Researcher: The target is a DUF2171 domain-containing protein from Gammaproteobacteria, possibly a single domain of it: MNYIDGQTAMVGDEVLIDGRHKGIVVACIDSGQYTAQYPQSEWAYLVEGTLIDTDFGGLIHYKNSANESIALVKRGVNL

The starting binder is a nanobody: QVQLQESGGGLVQPGGSLRLSCAASGFTISNYNMYWVRQAPGEGREWVSVINWKNGRTYYADSVKGRFTIARDNVKNTLYLLMDSLKSDDTAVYYCAADRVMITDGTNFAHWGQGTQVTVSS

Where do the two meet?

Modeller: Every structure and outcome here is a computed prediction, with no binding measurement behind it. Numbering is sequential along each chain and follows no antibody scheme.

The nanobody's CDR3 loop lies along a target strand, where binder M102 pairs backbone to backbone with target L59 and H61 and rests on I60. Binder V101 sits among target W43, L51, L59 and H61, while binder I103 touches target L46 and binder D105 touches target K63. At a target helix, binder R100 forms a salt bridge with E42 and leans on W43, and binder D99 and N108 hydrogen-bond to Y45. From CDR2, binder N52, K54 and N55 meet the target loop at F56 and G57.

Researcher: With the starting design as the reference, does K to L at position 54 disrupt the binder's association with the target?

Modeller: No, predicted association is essentially unaffected. Leucine lies against target G57 as lysine does, and binder D105 picks up a backbone hydrogen bond to target K63. The contact at G57 seems not to need a positive charge. The reference keeps K54.

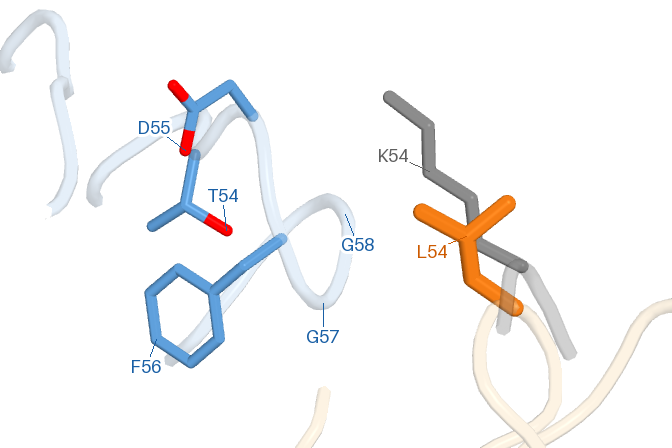
K to L at position 54, with the old side chain in gray, the new one in orange and target residues T54 to G58 in blue. Dashes in these pictures mark polar contacts in a single prediction; only those that persist from model to model count as bonds in the text.

Researcher: Say whether I to V at position 103 raises binding.

Modeller: It doesn't; it lowers predicted binding, so I103 stays. Isoleucine reaches target L46, whereas the valine variant cannot be placed reliably on the target. Valine is one carbon smaller and may fill the space less well, but there are no new contacts to check that against.

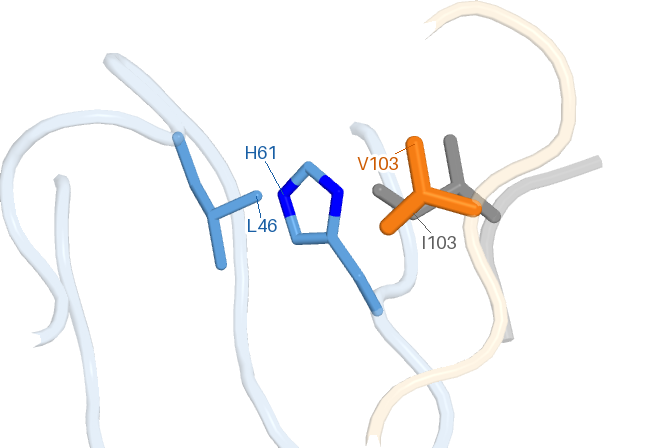
I to V at position 103, beside target L46 and H61.

Researcher: Does R to W at position 100 sacrifice binding strength?

Modeller: Yes, predicted strength is sacrificed, and R100 is retained. Arginine pairs its charge with target E42 and lies against W43. With tryptophan, no dependable binding arrangement emerges. A neutral ring cannot form the salt bridge, which is a likely reason.

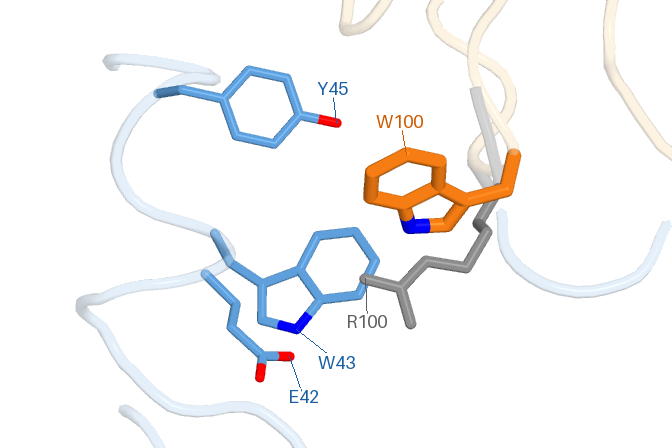
R to W at position 100, with target E42, W43 and Y45.

Researcher: Would D to G at position 105 make this a weaker binder?

Modeller: Not weaker, just about equivalent in the prediction. Aspartate rests against target K63, and glycine, having no side chain, only grazes it. The aspartate apparently contributes little, though it remains in the reference.

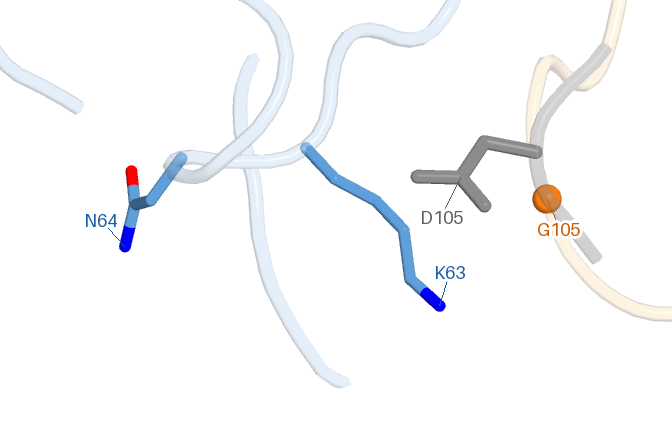
D to G at position 105, near target K63 and N64.

Researcher: Does N to F at position 108 disrupt association?

Modeller: Yes, modelled association is disrupted, and the mutation is dropped. Asparagine hydrogen-bonds to the backbone of target Y45, while the phenylalanine variant has no trustworthy placement. A bulky nonpolar ring may fit poorly where a small amide approaches the target backbone.

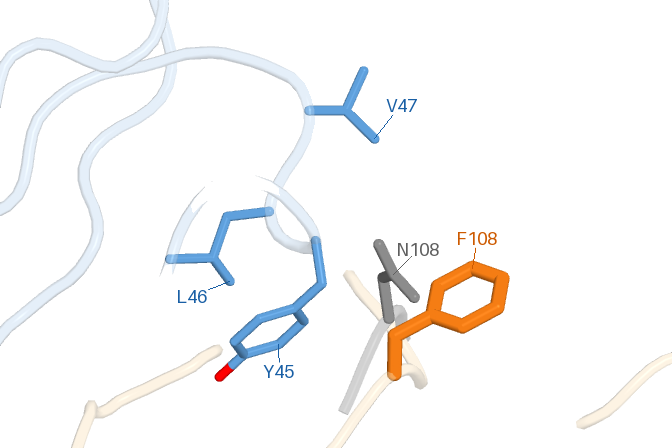
N to F at position 108, with target Y45, L46 and V47.

Researcher: Say whether F to V at position 109 raises binding.

Modeller: It doesn't; predicted binding is flat, and the reference is unchanged. Neither residue makes a lasting contact with the target. Binder N108 loses its hydrogen bond to target Y45 at no evident cost, which suggests that phenylalanine's trouble at position 108 goes beyond the missing bond.

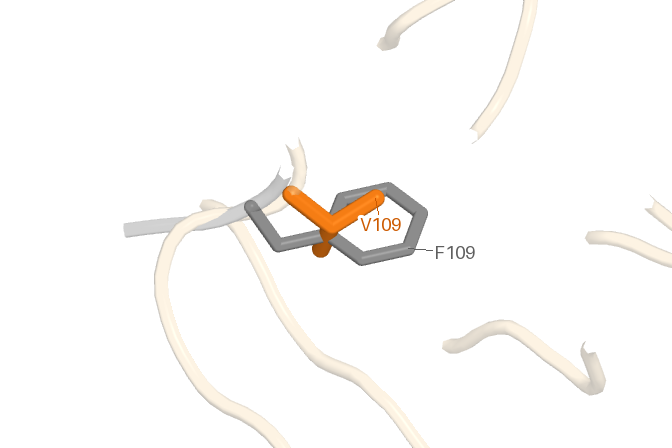
F to V at position 109, with no target residue close enough to be drawn.

Researcher: Does D to E at position 105 sacrifice binding strength?

Modeller: No, predicted strength improves, and this variant becomes the reference. Glutamate keeps the contact with target K63 and adds a hydrogen bond to S65. Nearby, binder T104 now rests on target Y62, and binder I103 trades target L46 for H61. The charge is the same, so the extra methylene probably lets this stretch of CDR3 settle better along the strand.

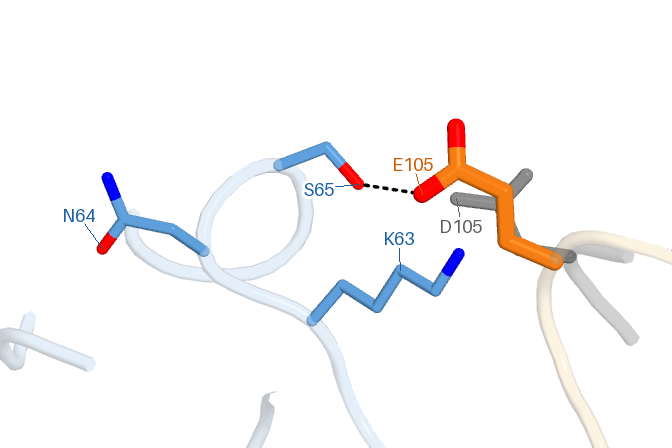
D to E at position 105, with target K63, N64 and S65.

Researcher: On that reference, does W to H at position 53 make a weaker binder?

Modeller: Not weaker; it is predicted to be stronger, in fact, so H53 joins E105 in the reference. Tryptophan only brushes target G57 and G58, and histidine has no consistent target contact. The neighbouring binder K54, however, now reaches target G58. The benefit may be indirect, with a smaller ring letting CDR2 sit closer to the target loop.

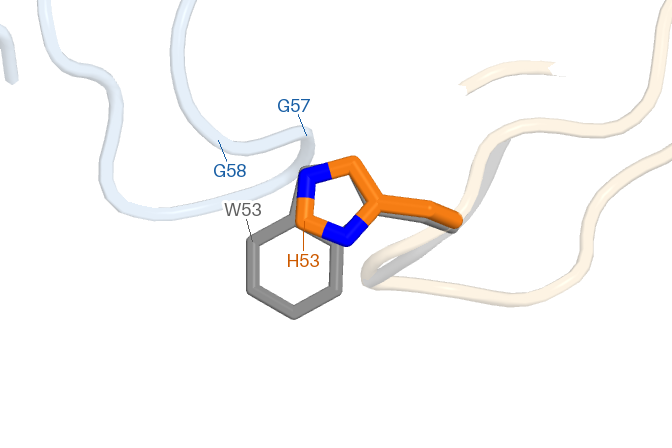
W to H at position 53, near target G57 and G58.

Researcher: Does N to V at position 55 disrupt the association with the target?

Modeller: Yes, association is predicted to suffer, so N55 stays. Its amide hydrogen-bonds to the backbone of target F56. Valine's side chain cannot make that bond and hardly reaches F56, which plausibly explains the decline. Binder V101 also loses a contact it has with target L46 in the reference.

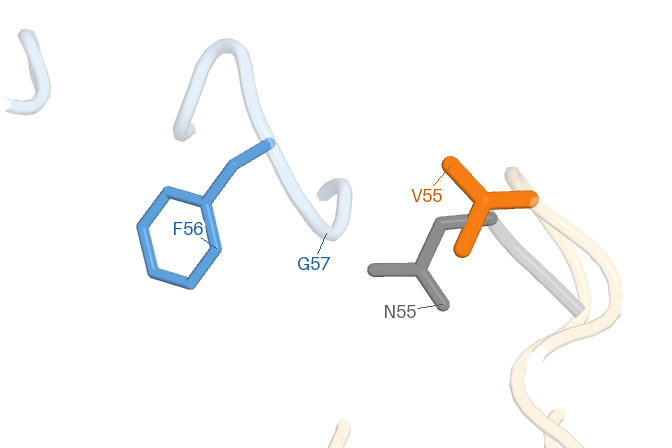
N to V at position 55, beside target F56 and G57.

Researcher: Say whether E to D at position 105, restoring the starting residue, raises binding.

Modeller: It doesn't; it lowers predicted binding sharply, and E105 is kept. The local contacts don't explain this: glutamate in the current reference simply rests on target K63, while aspartate does so and also hydrogen-bonds to K63 and S65. Elsewhere, though, binder T104 loses target Y62 and binder V101 loses target L51. I infer that the seating of the whole loop matters more than hydrogen bonds at this one position.

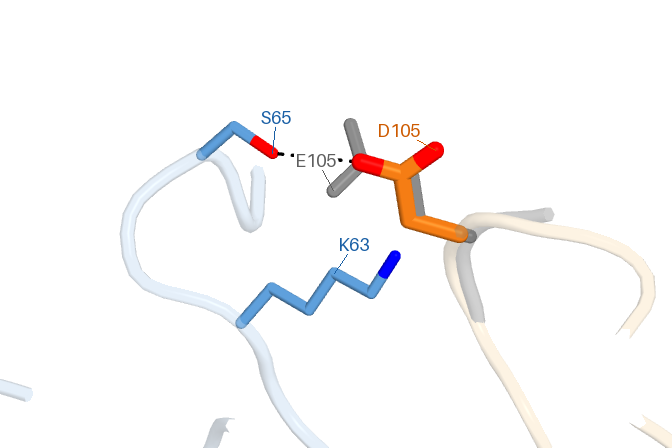
E to D at position 105, with target K63 and S65.

Researcher: Does V to A at position 101 sacrifice binding strength?

Modeller: No, computed strength improves, and A101 enters the reference. Valine touches target W43, L46, L51, L59, I60 and H61, of which alanine keeps only W43 and L59. Yet binder T104 gains a backbone-to-backbone hydrogen bond with target H61. The smaller side chain may let the two backbones draw together, outweighing the lost packing.

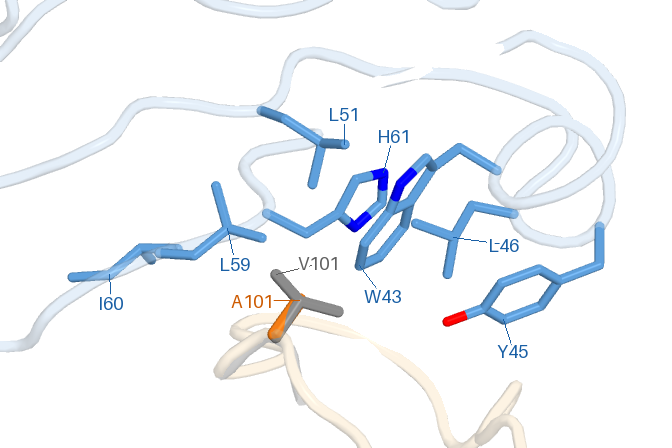
V to A at position 101, among target W43, L46, L51, L59, I60 and H61.

Researcher: Is the binder weaker with R to S at position 100?

Modeller: Yes, it is predicted to be much weaker, and R100 stays. Serine is too short to replace arginine against target W43 and has no charge to offer E42, and the variant finds no convincing position on the target. Since a large and a small neutral residue both fare worse, the site probably needs reach combined with positive charge.

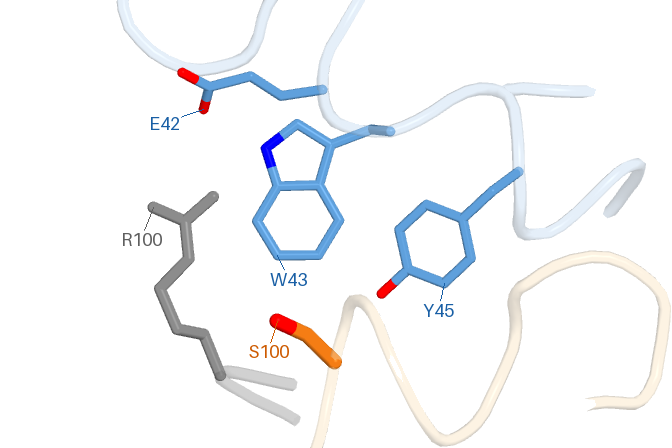
R to S at position 100, overlaid on the reference pose, with target E42, W43 and Y45.

Researcher: Does I to Y at position 103 disrupt association?

Modeller: Yes, modelled association is severely disrupted, so the reference keeps I103. Isoleucine lies against target H61, while the tyrosine variant's placement is too uncertain to read contacts from. Taken with valine on the starting design, this suggests a space suited to isoleucine's size and shape.

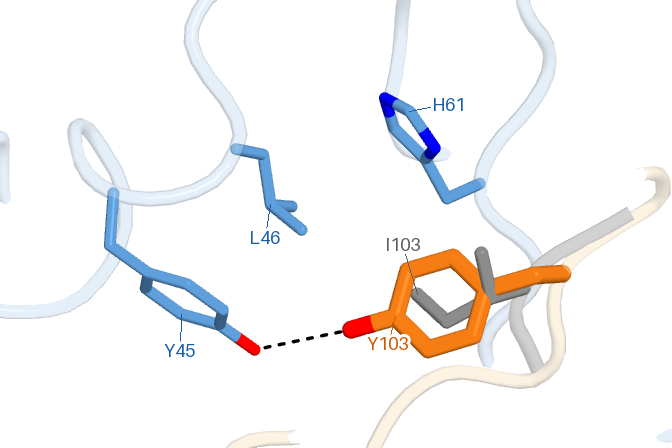
I to Y at position 103, with target Y45, L46 and H61.

Researcher: Say whether A to Y at position 110 raises binding.

Modeller: It doesn't; expected binding is about level, and A110 remains. Both residues rest against target Y45. There seems to be room for a ring here, but no advantage over a methyl group.

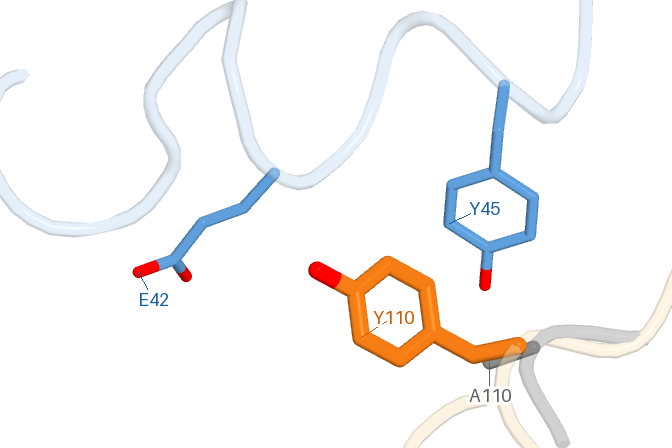
A to Y at position 110, near target E42 and Y45.

Researcher: Does N to H at position 52 sacrifice binding strength?

Modeller: Yes, a great deal of predicted strength is lost, so N52 is retained. Histidine touches target G57 and hydrogen-bonds to its backbone, just as asparagine does. Its neighbours change, however: binder K54 leaves target G57 and G58, and binder N55 loses its bond to target F56. The larger ring may hold its own contact while pushing the rest of CDR2 away.

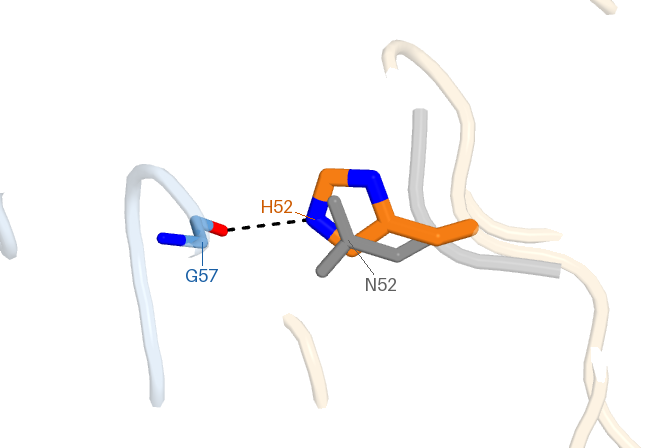
N to H at position 52, beside target G57.

Researcher: Would N to R at position 55 make a weaker binder?

Modeller: Yes, a weaker one in the prediction, and the reference stands. Arginine only skims target D55 and F56, without asparagine's hydrogen bond to the F56 backbone. Unlike valine it has side-chain donors, so the position appears to need a donor of suitable length.

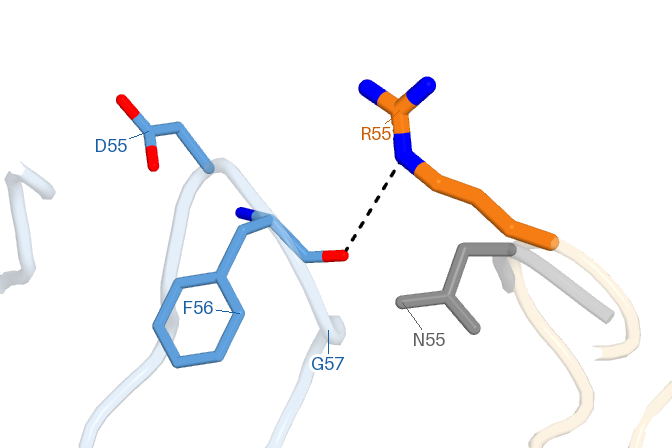
N to R at position 55, with target D55, F56 and G57.

Researcher: Which variant ranks highest overall?

Modeller: The one carrying W to H at position 53, V to A at position 101 and D to E at position 105: QVQLQESGGGLVQPGGSLRLSCAASGFTISNYNMYWVRQAPGEGREWVSVINHKNGRTYYADSVKGRFTIARDNVKNTLYLLMDSLKSDDTAVYYCAADRAMITEGTNFAHWGQGTQVTVSS

It is predicted to bind far better than the starting design, although confidence in its modelled interface is only moderate.

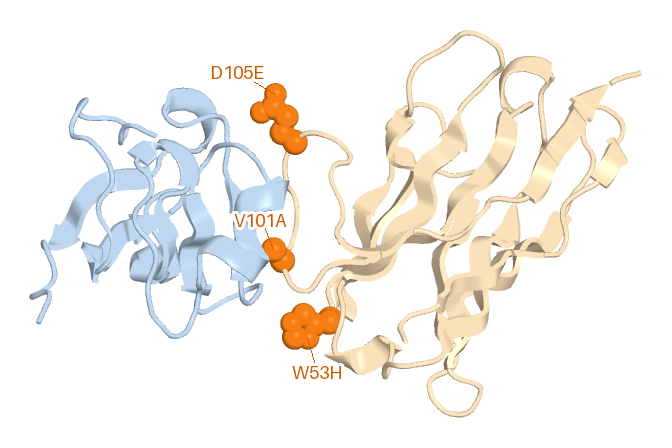
The whole final complex, with the target in pale blue, the binder in pale orange and the side chains that differ from the start as orange spheres.

Researcher: What does this target want from a binder?

Modeller: The predictions favor a CDR3 that pairs its backbone with the target strand at L59 and H61, through binder M102 and T104. Around that pairing they prefer a small alanine at binder position 101, isoleucine at 103 against target H61, and glutamate over aspartate at 105 beside target K63. At the helix they favor the long, positive binder R100 against target E42 and W43. Binder D99 and N108 supply polar contacts to target Y45, though no variant tests D99.

In CDR2, they favor compact amides at binder positions 52 and 55, bonding to the backbone of target G57 and F56, and histidine over tryptophan at binder position 53. Binder positions 54, 109 and 110 tolerate the one substitution tried at each.

The predictions argue against removing the charge at binder position 100, putting valine or tyrosine at 103, placing rings at 52 or 108, and using valine or arginine at 55. A side chain's effect on the seating of its loop appears to matter more than how many target residues it touches.